Client: The target is a cyclophilin-like domain-containing protein from Corynebacterium glyciniphilum: MNCRRLLITIDGNEYAAELQDNPCAVALKNELPVTLTFQDFGGQEVLAEAPKKLPMSGMPASAGASPGDIGYYSPTGSIVFYYASVSPFPGIARLGHFTEDVSFLASTRENLEVTISLAE

The starting design is a minibinder of 93 residues: DRRDRKVEKAVDLAVEILKEPHDVRELLELEPDATDDEDFGLLIIQVRGVFKKNDDSTVPYEIDLVVDPENTVSIRIPDDDRRSVSYYKRKLR

Predicted structure:
Amino acid sequence: MNCRRLLITIDGNEYAAELQDNPCAVALKNELPVTLTFQDFGGQEVLAEAPKKLPMSGMPASAGASPGDIGYYSPTGSIVFYYASVSPFPGIARLGHFTEDVSFLASTRENLEVTISLAE
Amino acid sequence: DRRDRKVEKAVDLAVEILKEPHDVRELLELEPDATDDEDFGLLIIQVRGVFKKNDDSTVPYEIDLVVDPENTVSIRIPDDDRRSVSYYKRKLR
């Protein structure tokens, strides 16, 4: 399994992450860099609509998430940063994870300006 | 058609499930938007509207419904304070 390193800038601060080598994650990688506005959902995650619909072929039909995971929620076409645990739900794809602590996302209720890019 | 009836049934089920735990007297301005996901055979339904609560207040809501090929309806909805999400799963029919 090959992982790609990401650099994720959130309101001007840089965070390291890794992207998995699965079909949905590869499709996201091919759209980088992207700059999107992320908003809170339900005190568990922040999300933004992806620039285009990502393929789910070859992905599990359901997945859960843990704090620090990066996902894609296919029903809304959203890129998701999880800061809480989420039980398996249909349409969640796990794409990667932050390699740094992002627990600050739990205290943020305002929209976040996020740039996702490949590192190096 | 048969697909539209499935959407209607899933929305009706969600409405029935949500009233008691969310203190809802009535759902107003119900606007379902349904699409198919070919990759997994999912029926995806986004329902926007307004809860009229038992205390007569109104709260906007957004409900995610996903019906899988086994006719299991998975439901998630942000709670009123937007600090948690409630989840429900029920067999359709």
């Amino acid at each position: 399994m090959n992982c790609r390193r990401l650099l994720i800038t959130i309101d001007g601060n840089e965070y390291a992450a890794e992207l998995q080598d699965n079909p949905c994650a590869v499709a996201l990688k091919n759209e980088l860099p992207v700059t999107l506005t992320f908003q809170d959902f339900g005190g568990q995650e922040v999300l933004a609509e992806a620039p285009k619909k990502l393929p789910m072929s070859g992905m599990p039909a359901s997945a859960g998430a843990s704090p620090g995971d990066i996902g894609y929620y296919s029903p809304t076409g959203s890129i998701v940063f999880y800061y809480a645990s989420v039980s398996p739900f249909p349409g969640i794809a796990r794409l990667g994870h932050f390699t740094e602590d992002v627990s600050f996302l739990a205290s943020t209720r305002e929209n976040l300006e996020v740039t996702i890019s490949l590192a190096e | 058609d048969r697909r539209d009836r499935k959407v209607e049934k899933a929305v009706d089920l969600a409405v029935e499930i949500l009233k008691e735990p969310h203190d809802v007297r009535e759902l107003l301005e119900l606007e379902p938007d349904a699409t198919d996901d070919e990759d997994f055979g999912l029926l995806i339904i986004q329902v926007r509207g307004v809860f009229k609560k038992n205390d007569d207040s109104t709260v906007p809501y957004e409900i995610d419904l996903v019906v899988d090929p086994e006719n299991t309806v998975s439901i998630r909805i942000p709670d009123d304070d937007r600090r948690s999400v409630s989840y429900y799963k029920r067999k359709l029919r």

Where do they meet?

Consultant: The binder's strands lie against target F41, Y73, P75, F89 and P90, a surface of aromatic rings and prolines. One binder loop reaches target M56 through A61, and another pairs its backbone with target G42 and G43. Every structure and binding outcome here is computed, and none is measured. Each design is compared with the reference, the best so far, initially the starting sequence.

Client: What does V85I/Y87Q do? Binder V85 rests on target F41, G42 and Q44, while binder Y87 lies against target F89 and hydrogen-bonds to Q44.

Consultant: Predicted binding is much weaker. I85 keeps the same neighbors, and Q87 still meets target F89, but the bond to Q44 disappears. That loss or the bulkier isoleucine could be responsible.

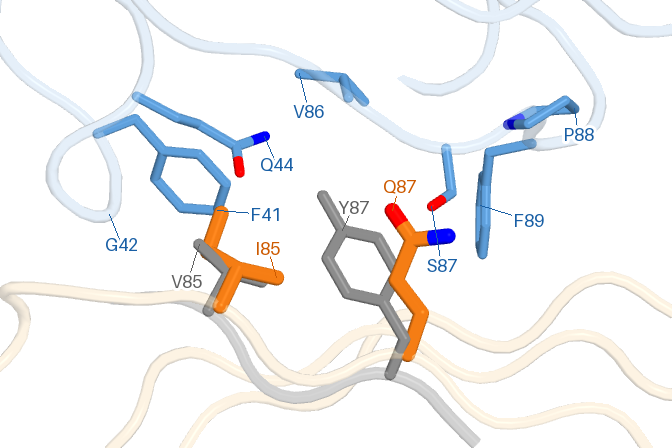
V85I/Y87Q, with old side chains gray and new ones orange, beside target F41, Q44 and F89 in blue. Only one of the repeated predictions is pictured each time, with dashes for its possible hydrogen bonds; a bond that most other predictions lack is treated as absent in the text.

Client: And V85I with a different partner, as R25E/V85I? Binder R25 has no stable contact with the target.

Consultant: This is a poorer predicted binder. E25 stays off the interface and I85 keeps its contacts, but binder D39 loses its hydrogen bond to the backbone of target M56. Suspicion falls on the shared V85I, though neither design isolates it.

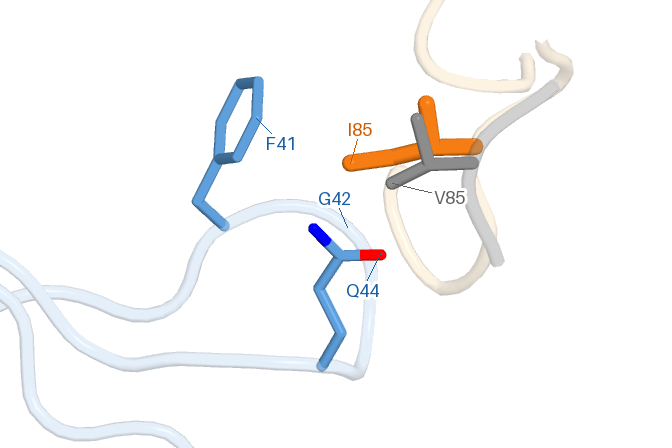
V85I beside target F41, G42 and Q44.

Client: How about S74N/I75K/R76L? Binder S74 sits against target F89 and P90, I75 grazes target F89, and R76 lies across target F41, Y73 and F89.

Consultant: The calculation strongly disfavors it and finds no reliable placement for the binder. Leucine may lack the reach to span those rings, but changing three consecutive residues could also disturb the strand.

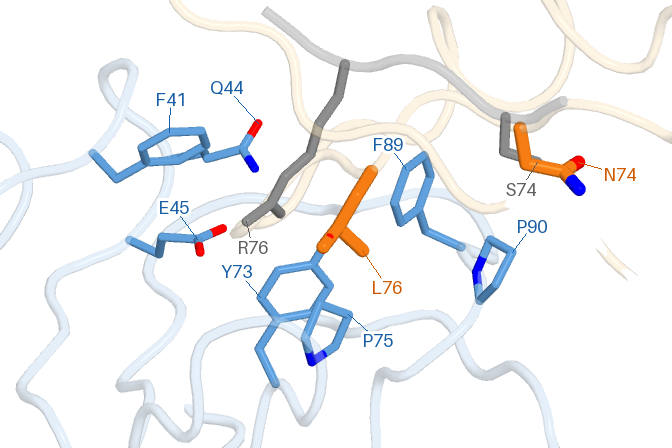
R76L and S74N laid onto the earlier design's pose, near target F41, Y73, F89 and P90.

Client: What of D39N/R76F? Binder D39 touches target M56 and bonds to its backbone, and R76 covers the aromatic patch.

Consultant: The pair is predicted to diminish binding sharply. The pose is too uncertain for reading contacts. Offering a ring to an aromatic patch is apparently not enough, at least with the charge at binder position 39 also removed.

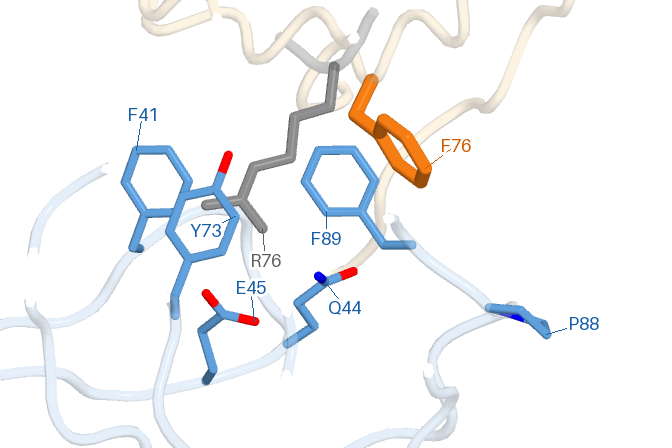
R76F among target F41, Y73 and F89.

Client: Take R2L/S74D. Binder R2 is in a helix with no lasting target contact, and S74 faces target F89 and P90.

Consultant: It is a far poorer predicted binder, with no dependable pose. A plausible cause is the cost of stripping water from a charged aspartate next to two nonpolar rings.

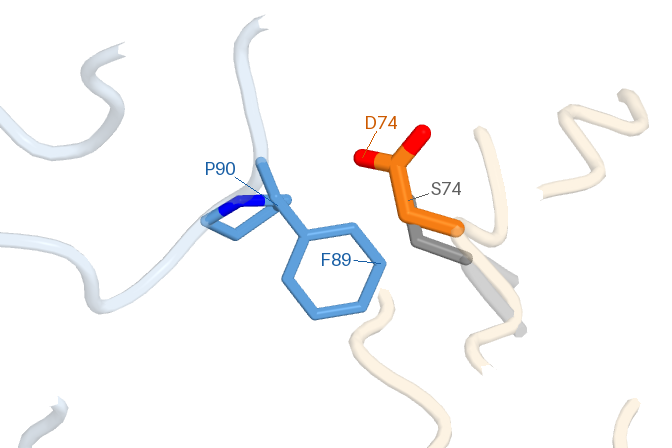
S74D beside target F89 and P90.

Client: What happens with I75Q/R82Y? Binder I75 only brushes target F89, and R82 shares a backbone hydrogen bond with target G43.

Consultant: Predicted binding is much weaker. Both contacts survive, so they don't explain the result.

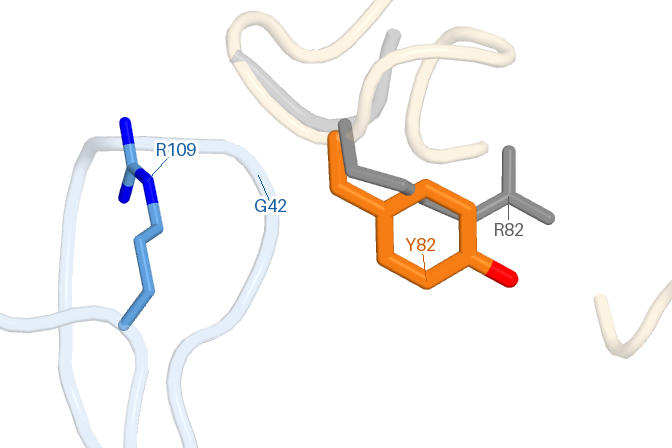
R82Y near target G42 and R109.

Client: And D39N/V85F? That alters the binder's link to target M56 and its valine against target F41, G42 and Q44.

Consultant: It is heavily disfavored by the calculation, and the binder has no settled position. Phenylalanine may be too large for the valine's place, although D39N could contribute too.

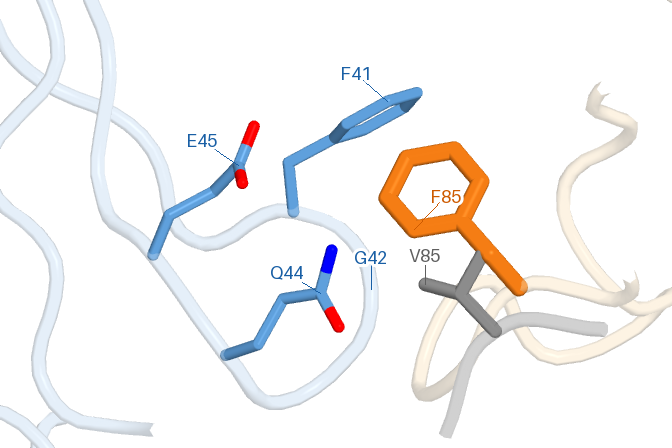
V85F beside target F41, G42, Q44 and E45.

Client: What about L42W/Y87Q? Binder L42 just reaches target P90, and Y87 contacts target Q44 and F89.

Consultant: Predicted binding is stronger, and this becomes the reference, with both mutations carried forward. W42 spreads over target A61, P90 and G91. Q87 stays against target F89 and bonds to the backbone of P88. Binder D64 gains packing against target Y73, while binder F40 leaves target M59. The broad indole probably covers surface that leucine cannot. Since Y87Q also appears in a disfavored design, tryptophan is the likelier contributor, but it isn't tested alone.

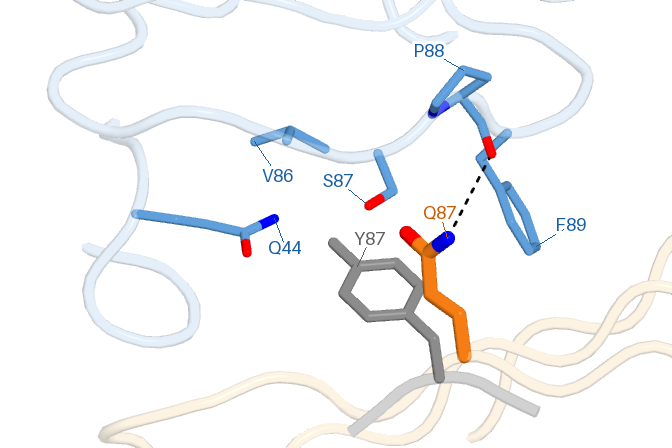
Y87Q near target Q44, P88 and F89.

Client: On that reference, what does E62H/D81S/V85I do? Binder E62 and D81 make no persistent contact, and V85 still sits by target F41, G42 and Q44.

Consultant: Predicted binding is about the same, so the reference stays. I85 keeps those neighbors, and H62 and S81 remain unengaged. Binder R83 gains a salt bridge to target D40, a hydrogen bond to target Y83 and contact with target G43, while binder R76 leaves target F41. These changes may offset one another, and isoleucine at 85 seems tolerable in this setting.

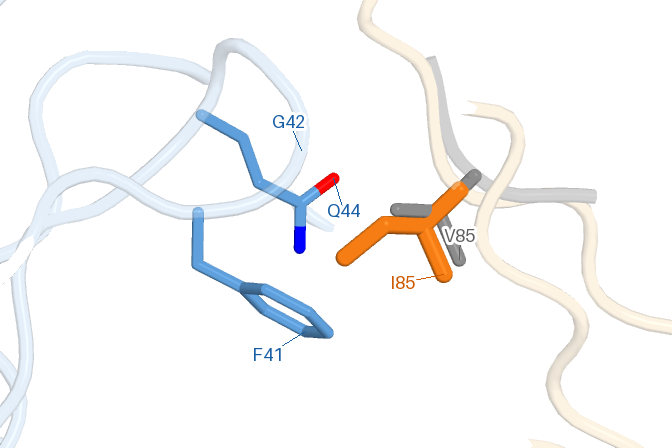
V85I with target F41, G42 and Q44.

Client: And S74Y/V85E, changing the serine against target F89 and P90 and that same valine?

Consultant: This is a much poorer predicted binder. Y74 keeps both contacts, but E85 disengages, and hydrogen bonds to target M56, Y73 and P88 vanish. Glutamate likely suits the greasy surface of target F41 badly, and tyrosine's bulk may add strain.

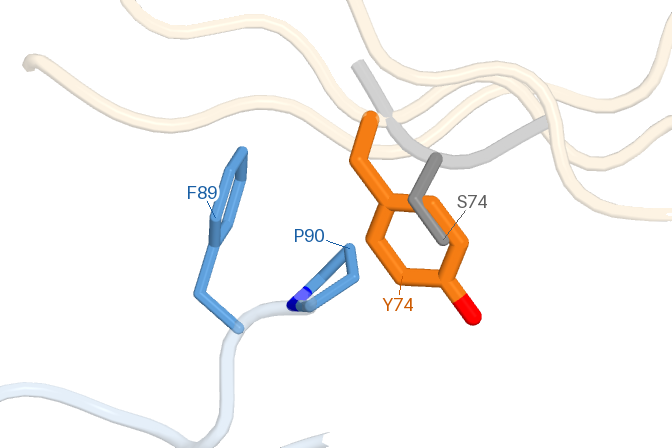
S74Y beside target F89 and P90.

Client: How does D64Q/I75V/R82Y fare? Binder D64 touches and hydrogen-bonds to target Y73. I75 skims target F89, and R82 now only brushes target D40, G42 and G43.

Consultant: The calculation has no clear preference, and the reference is kept. Q64 retains the bond to target Y73, suggesting that it needs no negative charge. V75 still skims target F89, Y82 has no steady partner, and binder D39 loses its bond to target M56. Binder R83 may compensate by forming a salt bridge with target D40 and leaning on target R109.

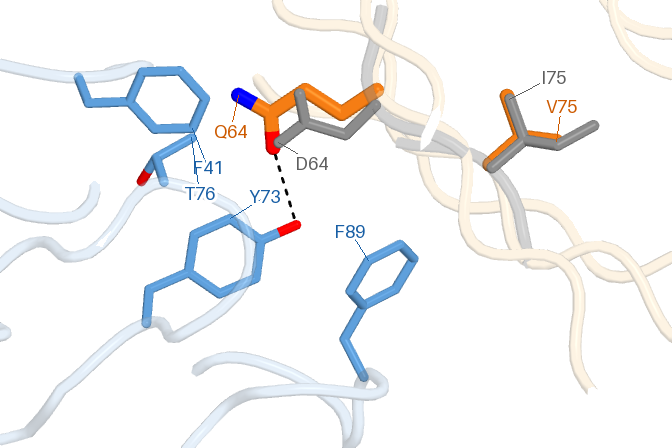
D64Q and I75V near target F41, Y73, T76 and F89.

Client: Consider D39E/I44V/R76D. Binder D39 holds target M56, I44 rests on target P75, and R76 spans target F41, Y73 and F89.

Consultant: Predicted binding is far weaker, and the binder shifts. D76 reaches only target F89, E39 scarcely meets target M56 and S57, and V44 stays on target P75. Binder F40 loses target M56 and P60, and the bond to target Y73 breaks. New contacts from binder E62 and D64 around target F41 don't make up for this. A short acid is probably a poor substitute for arginine lying along aromatic rings.

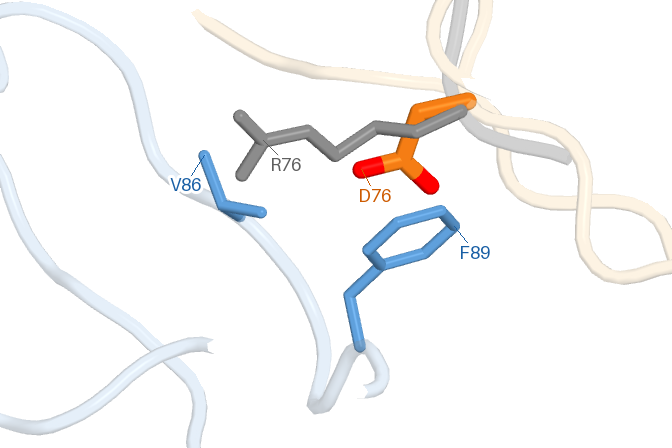
R76D near target V86 and F89, with the old binder laid onto the new pose.

Client: What about W42S/R82D/Q87A? Binder W42 covers target A61, P90 and G91, R82 is near target D40, and Q87 engages target P88 and F89.

Consultant: These are predicted to diminish binding greatly, and no trustworthy pose emerges. Serine and alanine offer much less surface, and aspartate could repel target D40, but the three effects can't be separated.

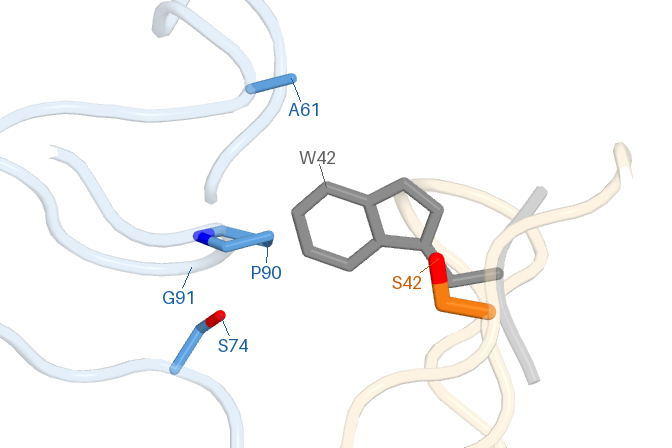
W42S beside target A61, P90 and G91.

Client: And D39I/S84Q? Binder D39 bonds to the backbone of target M56, and S84 pairs backbone to backbone with target G42.

Consultant: The calculation strongly disfavors it, leaving the binder's placement uncertain. Isoleucine's side chain cannot hydrogen-bond, which may matter, and glutamine might hinder the other loop.

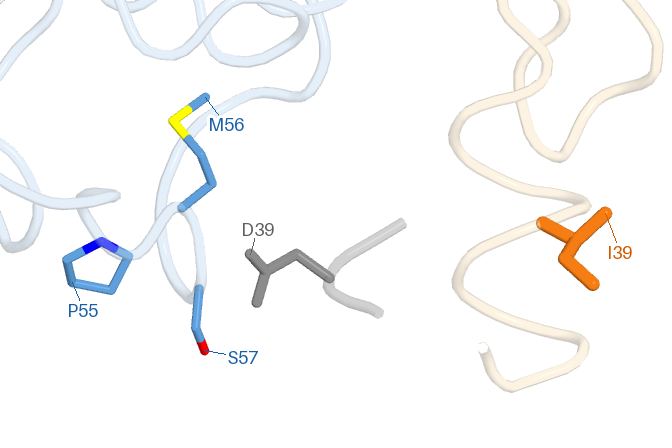
D39I laid onto the earlier design's pose, near target P55, M56 and S57.

Client: What does F40W/R76A do? Binder F40 lies on target M56, P60 and A61, and R76 on the three aromatic rings.

Consultant: It gives a far poorer predicted binder. W40 loses target P60, A76 keeps only target F89, binder D39 lets go of target M56, and binder D64 loses its packing with target Y73. Alanine presumably leaves the rings uncovered, while tryptophan may displace its own loop.

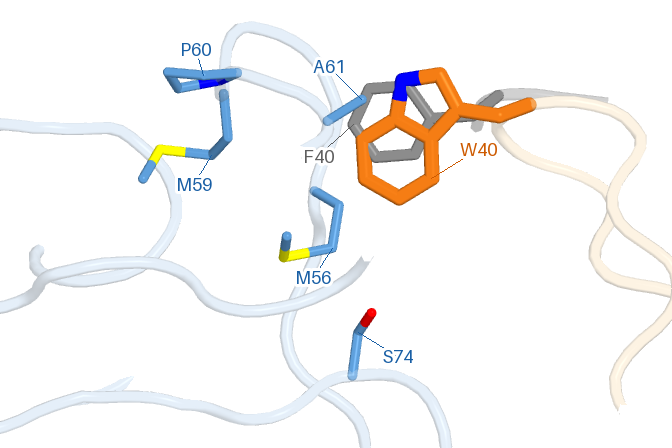
F40W near target M56, M59, P60 and A61.

Client: How about I44W/S84H? Binder I44 touches target P75, and S84 has its backbone bond to target G42.

Consultant: Predicted binding is weaker. W44 adds target P90 and G91 to its contacts and H84 keeps the backbone bond, but binder D39 loses its bond to target M56. Binder W42 already covers that added surface, so a second indole may crowd it.

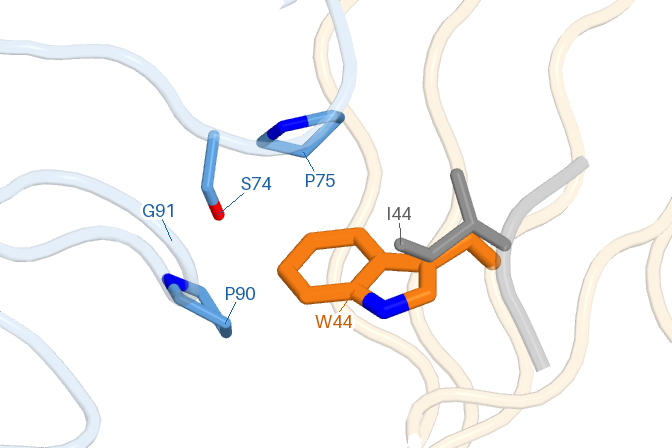
I44W beside target P75, P90 and G91.

Client: And L27I/Q46L/S84G? Binder L27 has no regular target contact, Q46 lightly touches target P75 and T76, and S84 pairs with target G42.

Consultant: This set is predicted to boost binding and becomes the reference. L46 settles against target T76, G84 keeps the backbone bond, and I27 stays off the interface. Binder R82 now lies against target D40 and G43, forming a salt bridge with D40, while binder Q87 loses its bond to target P88. Leucine may suit threonine's methyl group, and glycine may let the loop bring R82 closer, though no single mutation can take the credit.

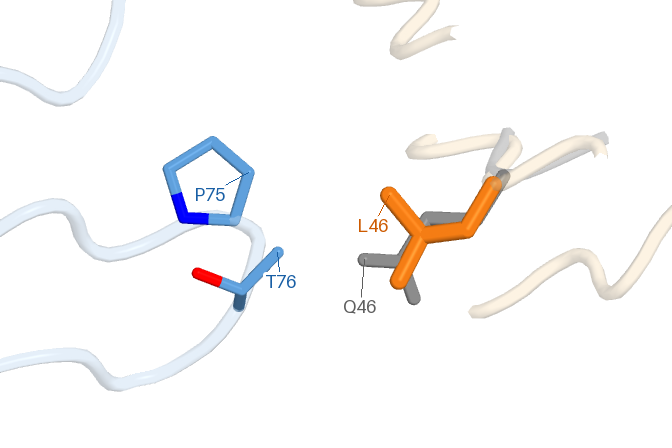
Q46L beside target P75 and T76.

Client: Which design is best overall?

Consultant: That one, carrying L27I/L42W/Q46L/S84G/Y87Q. Its predicted binding is far stronger than that of the start, and its interface is modelled with confidence: DRRDRKVEKAVDLAVEILKEPHDVREILELEPDATDDEDFGWLIILVRGVFKKNDDSTVPYEIDLVVDPENTVSIRIPDDDRRGVSQYKRKLR

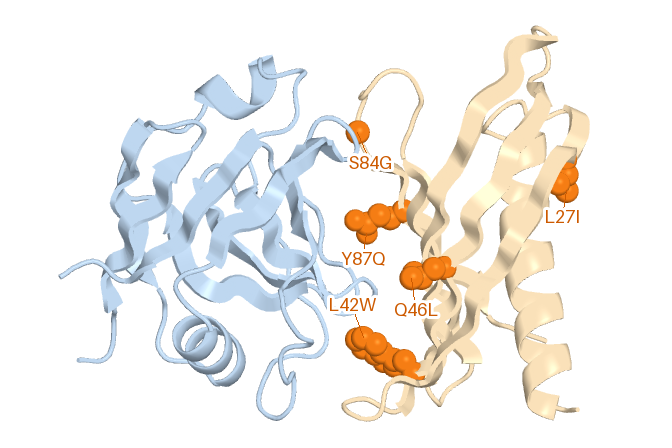
The whole final complex, with the target pale blue, the binder pale orange and side chains that differ from the start as orange spheres.

Client: So what does this target want from a binder?

Consultant: The predictions favor well-fitted cover for its rings and prolines, though mutations come in groups, so each position's role is inferred. On the binder, that means a large aromatic at 42 over target A61, P90 and G91, and aliphatic residues at 44, 46 and 66 against target P75, T76 and P90. They favor keeping a small serine at 74, a compact hydrophobic residue at 85, and arginine at 76 across target F41, Y73 and F89.

Around that center, they favor binder D39 and F40 at target M56, a hydrogen-bonding residue at 64 for target Y73, and glutamine at 87, which in the best design bonds to the backbone of target S87. Binder G84 pairs with target G42, and a nearby arginine reaches target D40.

The predictions argue against acids at binder positions 74, 76 and 85, large rings at 74 and 85, and extra tryptophans at 40 or 44. Every design that replaces binder D39, S74 or R76 is strongly disfavored by the calculation, so those are the residues to preserve first.